The target is the tRNA threonylcarbamoyladenosine biosynthesis protein TsaE, from Bacteria candidate phyla.

Target sequence: MLYSSKNEQETQQIAKNLSSNLKGGEILALVGNLGAGKTTFIQGLGLSLGIDRVISPTFILMRKYKTKRFSFYHIDLYRLEVNLKEEIKNLGITDIWGKKENVVAIEWADKIKDLLPKNTIWINFKNIKNQERQIEII

Starting minibinder sequence: MTNAERKALFKRIFAIEQKRFLRRFKRLMEKYGDDMYETEELEQLGRDFEATDAVAQAARKTGDYRLFIALYGN

The two are predicted to dock like this:
């Protein structure tokens, strides 16, 4: 599915539409450059799930939010550089994803692509011009 | 020490610091479970990692690893 977004509000609306289809167990792998709309997209997911404010977990790796439908995990790998696959396994984080009670959104997920299950939903963000973004959900 | 040797040392020290932060995160998960997100310990961990990362990014941008090595190399 390929979407065009003109601004942050449209990016959040695309996320809200995806959120209505979440049933639990989904893994959302967000990929794109800084400023391409990944965090804005996750803020839209959070609003749809009833989360008052989604705060980027960049400096603490991961935040968990309870929602009415499932637990929502927001993971950001931006600052981590070395042996990520091994470290993610050692932390037990691979035990969080794929469970029906959890939905996991991972920023910079391409850093651990080989670790992610085959049923991962990949969301690719590309800057086009000005505030315009292209969002591809695979 | 050459700059190539400083860069190699920087990489080793950063890997050690990253592992220390991740182990601290794991210990908080084990100790507090879901309550960890309300602890000062997690907030302090975040500040510690941010400080380390800021010096590491400056070193990568400039190619000057000396401050990072001085602060974190023992």
């Amino acid at each position: 599915m390929l979407y065009s977004s003109k601004n942050e509000q449209e990016t959040q609306q695309i996320a809200k539409n995806l959120s209505s289809n979440l049933k639990g167990g989904e893994i959302l792998a967000l990929v794109g450059n800084l400023g391409a709309g990944k965090t804005t997209f996750i803020q839209g997911l959070g609003l749809s799930l009833g989360i008052d404010r989604v705060i980027s977990p960049t400096f603490i790796l991961m935040r968990k939010y309870k929602t009415k439908r499932f637990s929502f995990y927001h993971i950001d790998l931006y600052r981590l550089e070395v042996n990520l696959k091994e470290e993610i396994k050692n932390l037990g984080i691979t035990d969080i994803w794929g469970k029906k009670e959890n939905v996991v959104a991972i920023e910079w997920a391409d850093k651990i692509k080989d670790l992610l299950p085959k049923n991962t939903i990949w969301i690719n963000f590309k800057n086009i011009k000005n505030q315009e973004r292209q969002i591809e959900i695979i | 020490m050459t700059n190539a040797e400083r860069k190699a040392l920087f990489k080793r020290i950063f890997a050690i610091e990253q592992k220390r932060f991740l182990r601290r995160f794991k210990r908080l998960m084990e100790k507090y479970g879901d309550d960890m997100y309300e602890t000062e310990e997690l907030e302090q961990l975040g500040r510690d990692f941010e400080a380390t990362d800021a010096v590491a990014q400056a070193a990568r941008k400039t190619g000057d690893y000396r401050l990072f090595i001085a602060l974190y190399g023992n």

All structures and outcomes described here were predicted computationally, and none was measured in an experiment.

## Step 1: Position 25

The first mutation changed phenylalanine 25 to aspartate in the binder's first helix, where the ring had rested on the target's Ile60, Leu61 and Met62. Predicted binding fell sharply, and the starting design remained the incumbent. The mutant could not be placed on the target with confidence, probably because a small, charged side chain suits such a greasy patch poorly.

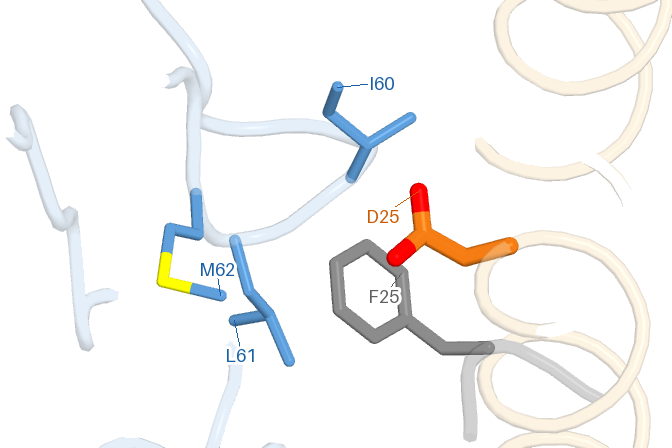
Phenylalanine 25 to aspartate, with the old side chain in gray, the new one in orange and the target's Ile60, Leu61 and Met62 in blue. The close-ups each come from a single predicted structure, whose polar contacts are dashed; the text follows the consensus of the predictions, so the two can differ.

## Step 2: Position 37

Tyrosine 37 to glutamine replaced a ring in the second helix that lay along the target's strand residues Met62, Arg63 and Lys64. Computed binding was essentially unchanged, so the incumbent stayed. Glutamine still touched Arg63 and hydrogen-bonded to the Met62 backbone, which may have offset the loss of the ring.

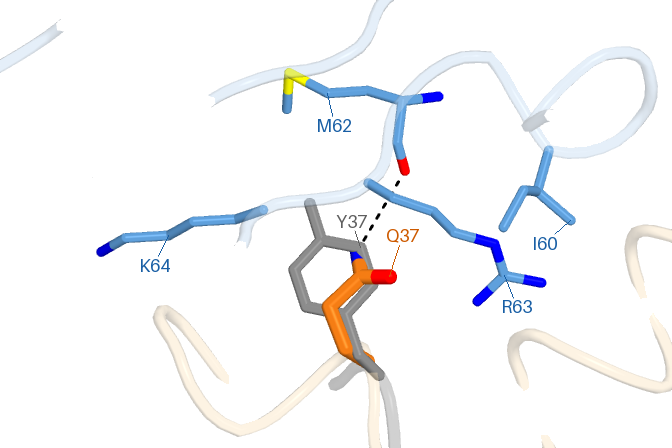
Tyrosine 37 to glutamine, beside the target's Ile60, Met62, Arg63 and Lys64.

## Step 3: Position 53

In the third helix, aspartate 53 to phenylalanine replaced a side chain that formed a salt bridge with the target's Arg79. Predicted binding improved greatly, making this design the incumbent. The ring lay against the target's loop residues Tyr78 and Arg79, while the binder's Phe21 gained contact with the target's Ile60 and Leu61. In this design, covering the flat faces of tyrosine and arginine may have been worth more than pairing charges.

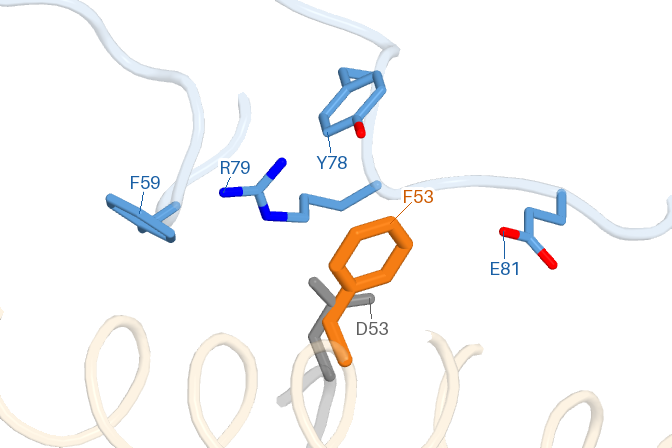
Aspartate 53 to phenylalanine, near the target's Phe59, Tyr78, Arg79 and Glu81.

## Step 4: Position 19

Lysine 19 to histidine altered a first-helix residue that was salt-bridged to the target's Glu87. Computed binding went up, and the mutation was kept. Histidine both hydrogen-bonded to Glu87 and rested against it, and the binder's Met29 reached the target's Ile93. A compact polar ring may fit here more snugly than a flexible lysine.

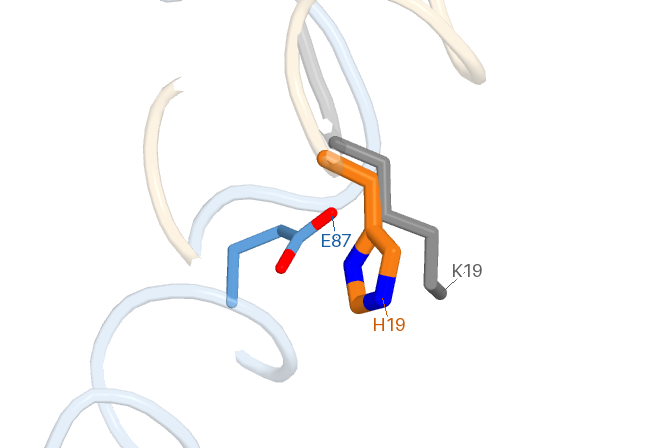
Lysine 19 to histidine, facing the target's Glu87.

## Step 5: Position 53 again

Phenylalanine 53 to aspartate restored the original residue, removing the ring from the target's Tyr78 and Arg79. Predicted binding was reduced, so Phe53 stayed in the binder. Aspartate recovered the Arg79 salt bridge and touched the target's Phe59 but not Tyr78, again suggesting that the ring was more useful in this background.

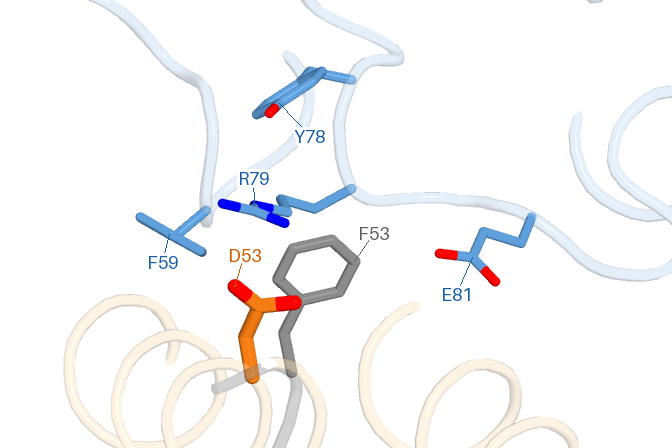
Phenylalanine 53 to aspartate, with the target's Phe59, Tyr78, Arg79 and Glu81.

## Step 6: Positions 26, 46 and 49

This step combined lysine 26 to serine, glycine 46 to tyrosine and phenylalanine 49 to glutamate. On the target, the lysine had hydrogen-bonded to the Asn90 backbone and touched Leu91, the glycine had grazed Phe59 and Ile60, and the phenylalanine had leaned on Arg79.

Computed binding went down, and the incumbent held. Tyrosine covered Phe59 and Ile60, and glutamate formed a salt bridge with Arg79, but serine lost the Asn90 bond and scarcely reached Leu91. The losses may have outweighed the gains, though no single mutation can be blamed.

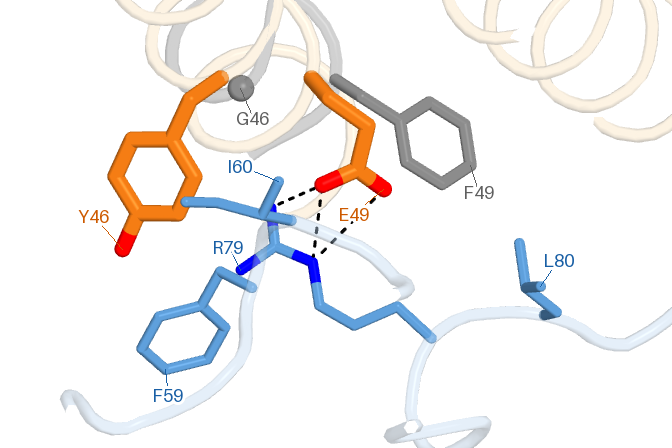
Glycine 46 to tyrosine and phenylalanine 49 to glutamate, near the target's Phe59, Ile60, Arg79 and Leu80.

## Step 7: Position 15

Alanine 15 to valine enlarged a first-helix side chain that sat against the target's Val82. This reduced predicted binding, and alanine was retained. Valine still met Val82, but the binder's His19 and Met29 no longer nestled against the target's Glu87 and Ile93, respectively. The branched side chain may have nudged the helix out of position.

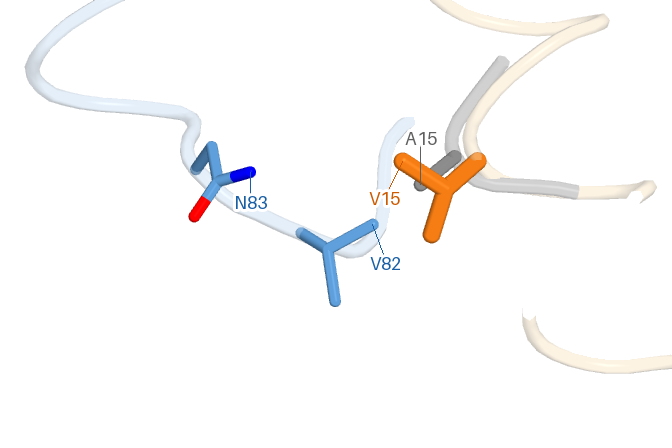
Alanine 15 to valine, beside the target's Val82 and Asn83.

## Step 8: Positions 3, 45 and 50

Asparagine 3 to glutamine, leucine 45 to alanine and glutamate 50 to alanine came together. Of the old residues, only the glutamate touched the target consistently, at Phe59.

Predicted binding improved, and all three mutations entered the incumbent. The binder's Ala50 met both Phe59 and Arg79 of the target, while the other two positions still made no lasting contact. The binder's Lys26 also settled against the target's Asn90, and its Phe53 against the target's Glu81. Smaller side chains may have let the third helix sit closer, but the individual contributions were not separated.

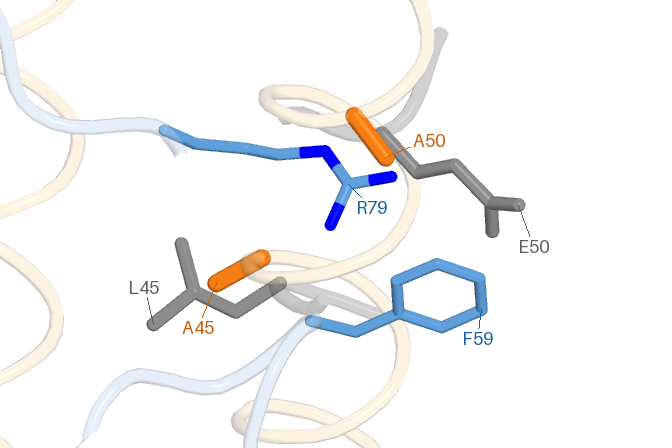
Glutamate 50 to alanine and leucine 45 to alanine, with the target's Phe59 and Arg79.

## Step 9: Positions 42, 49 and 53

The third helix received leucine 42 to glycine, phenylalanine 49 to tyrosine and phenylalanine 53 to tyrosine. The leucine had touched the target's Ile60, and the rings had together covered its Tyr78, Arg79 and Glu81.

Computed binding dropped steeply, and the set was discarded. The tyrosines added hydrogen bonds to that loop, but glycine hardly reached Ile60, and the binder's Phe21 left the target's Ile60 and Leu61. Lost hydrophobic contact and glycine's tendency to loosen helices are both plausible causes.

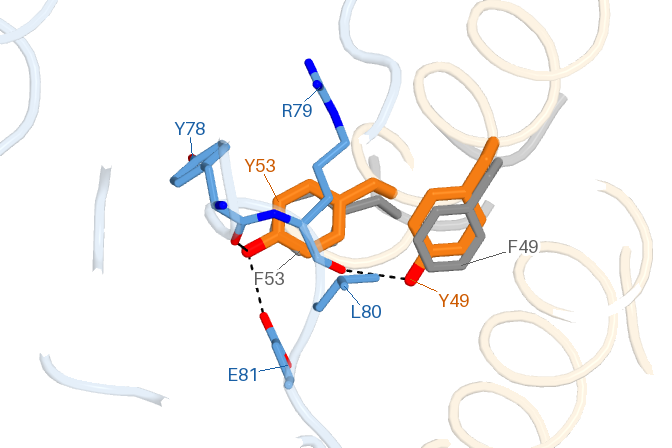
Phenylalanine 53 to tyrosine and phenylalanine 49 to tyrosine, along the target's Tyr78, Arg79, Leu80 and Glu81.

## Step 10: Position 11

Lysine 11 to glutamate reversed a first-helix charge that had no persistent contact with the target. Predicted binding stayed about level, and the mutation was not adopted. Glutamate only brushed the target's Val82, so the position is probably too peripheral to matter much.

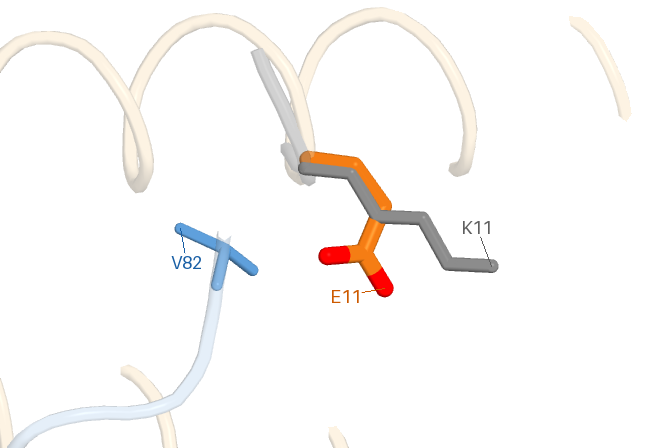
Lysine 11 to glutamate, near the target's Val82.

## Step 11: Positions 49, 53 and 60

Next came phenylalanine 49 to leucine, phenylalanine 53 to valine and arginine 60 to tyrosine. Both rings had touched the target's Arg79, the latter also its Tyr78 and Glu81, and the arginine had formed a salt bridge with Glu81.

A large fall in computed binding left the incumbent in place. Leucine merely skimmed the target's Arg79 and Leu80, valine held only Arg79, and tyrosine found no stable partner. Hydrophobic character alone may not suffice without the reach of the rings, although the lost salt bridge could also be responsible.

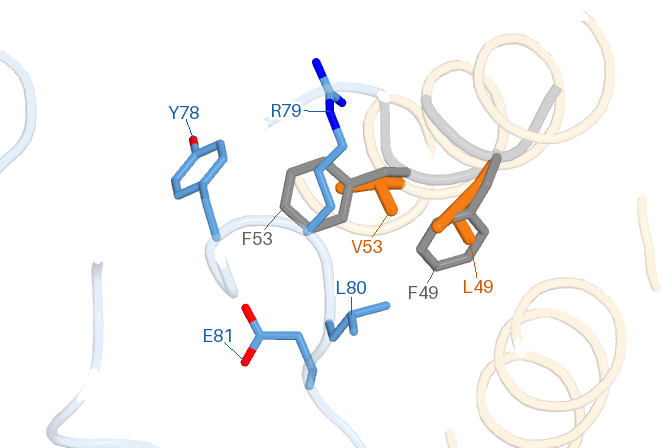
Phenylalanine 53 to valine and phenylalanine 49 to leucine, beside the target's Tyr78, Arg79, Leu80 and Glu81.

## Step 12: Positions 18, 26 and 34

Glutamine 18 to tyrosine was combined with lysine 26 to phenylalanine and aspartate 34 to tyrosine. The glutamine had hydrogen-bonded to the target's backbone at Glu81 and Val82, and the lysine at Asn90. The aspartate had paired with the target's Lys64 and Lys66.

Predicted binding was greatly reduced, and none of the mutations was kept. No reliable bound arrangement emerged. Bulky rings probably could not reproduce those polar interactions, though which loss mattered most is unknown.

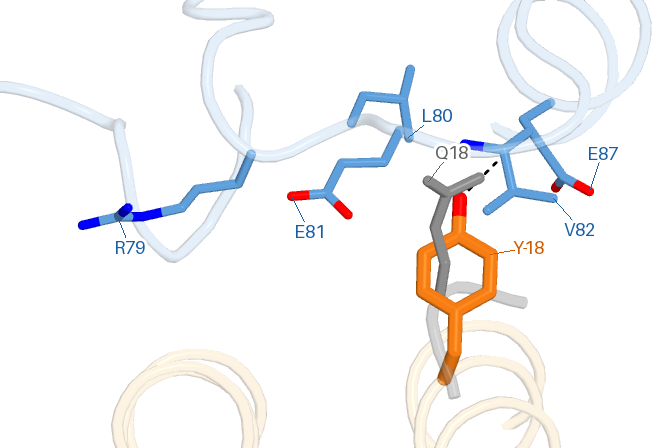
Glutamine 18 to tyrosine, among target residues including Leu80, Glu81 and Val82.

## Step 13: Position 21

Phenylalanine 21 to leucine trimmed a first-helix residue that rested on the target's Ile60 and Leu61. Computed binding went down sharply, so the ring stayed. Leucine lost both contacts and only grazed the target's Leu80, suggesting that it was too short to reach the hydrophobic patch.

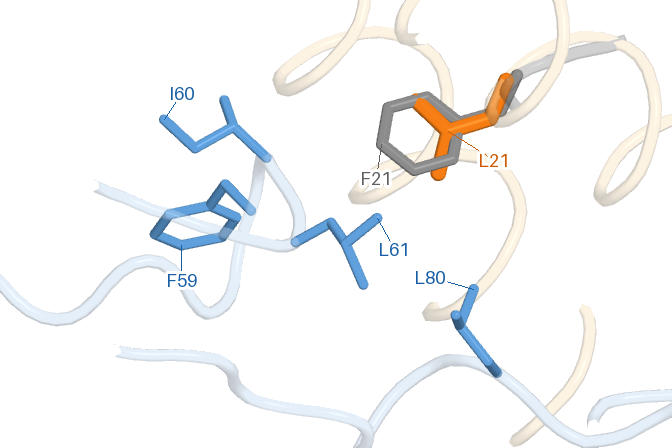
Phenylalanine 21 to leucine, with the target's Phe59, Ile60, Leu61 and Leu80.

## Step 14: Positions 22, 25 and 37

This step joined leucine 22 to tyrosine, phenylalanine 25 to tyrosine and tyrosine 37 to glutamine. On the target, the leucine had contacted Leu80, Glu87 and Leu91, the phenylalanine Ile60 through Met62, and the tyrosine Ile60 and Met62 through Lys64.

Predicted binding declined, and the incumbent remained. The binder's Tyr22 kept the leucine's partners, but its Tyr25 shifted from Ile60 and Met62 toward Leu91, and its Gln37 made just a hydrogen bond to the Lys64 backbone. Since the glutamine alone had been neutral in an earlier background, the new tyrosines are plausible, though unproven, causes.

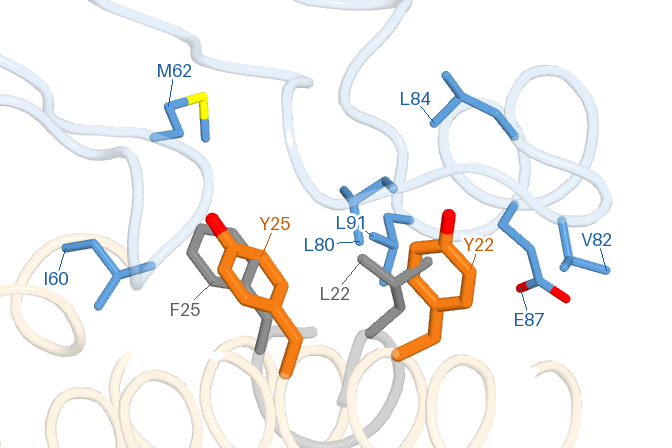
Leucine 22 to tyrosine and phenylalanine 25 to tyrosine, among target residues including Ile60, Met62, Leu80, Glu87 and Leu91.

## Step 15: Position 36

Methionine 36 to isoleucine changed a second-helix residue with no regular target partner. Computed binding hardly moved, and methionine was retained. Isoleucine did not engage the target either, which likely explains the result.

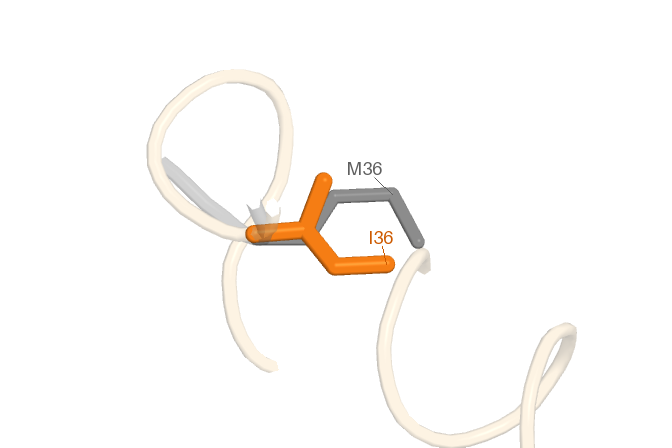
Methionine 36 to isoleucine, with no target residue near enough to be shown.

## Step 16: Position 53 in a new background

Phenylalanine 53 to aspartate was tried again, now that the ring touched the target's Glu81 as well as Tyr78 and Arg79. This time predicted binding was roughly unchanged, and the incumbent kept phenylalanine. Aspartate paired with Arg79, while the binder's Arg60 lost its salt bridge to Glu81. The contacts do not explain the difference from step 5, but the mutations from step 8 may have made the ring less important.

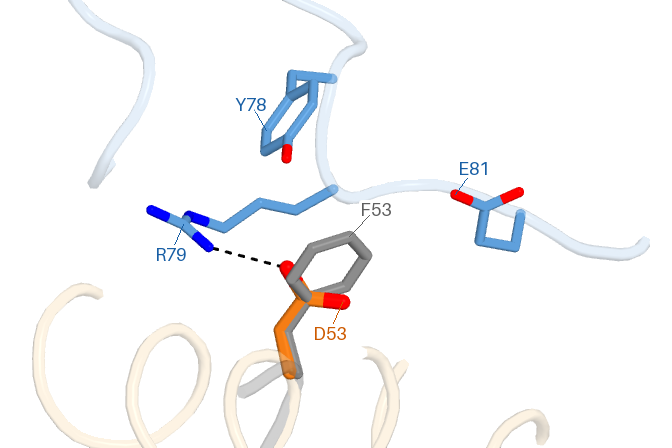
Phenylalanine 53 to aspartate, beside the target's Tyr78, Arg79 and Glu81.

## The resulting design

The best design was the incumbent from step 8, with predicted binding greatly improved over the start. It carried asparagine 3 to glutamine, lysine 19 to histidine, leucine 45 to alanine, glutamate 50 to alanine and aspartate 53 to phenylalanine, and its interface was modelled with confidence.

Final sequence: MTQAERKALFKRIFAIEQHRFLRRFKRLMEKYGDDMYETEELEQAGRDFAATFAVAQAARKTGDYRLFIALYGN

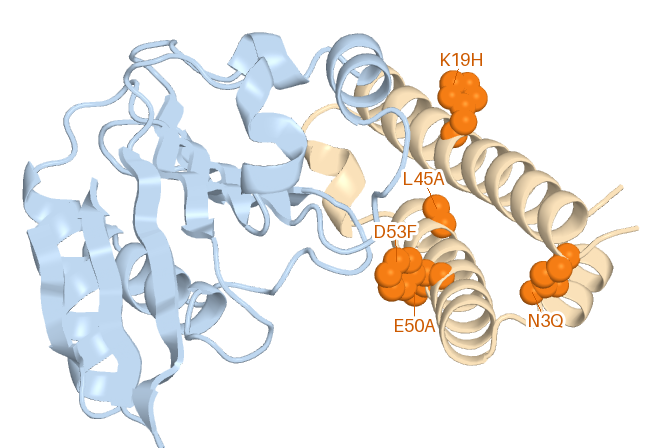
The final complex, with the target in pale blue, the binder in pale orange and the side chains that differ from the start as orange spheres.

## What TsaE wants from a binder

The predictions favor phenylalanines at binder positions 21 and 25, covering the target's hydrophobic Ile60, Leu61 and Met62, with the binder's Leu22 and Leu42 adding nonpolar contact. Against the target's loop from Tyr78 to Glu81, they favor phenylalanines at 49 and 53 alongside a small Ala50. However, positions 49 and 50 were only changed in groups, and the ring's advantage at 53 depended on the background.

The favored polar contacts join the binder's Gln18 and Lys26 to the target's backbone, and its His19, Asp34 and Arg60 to the target's Glu87, strand lysines and Glu81, respectively. Of these, only His19 was tested alone. Positions 11, 36 and 37 tolerated the single mutations tried.

The predictions argue against aspartate at 25, a shorter side chain at 21 and a branched one at 15. Less directly, they discourage replacing polar anchors with bulky rings, or giving up hydrophobic coverage of the target's Ile60 for extra hydrogen bonds elsewhere.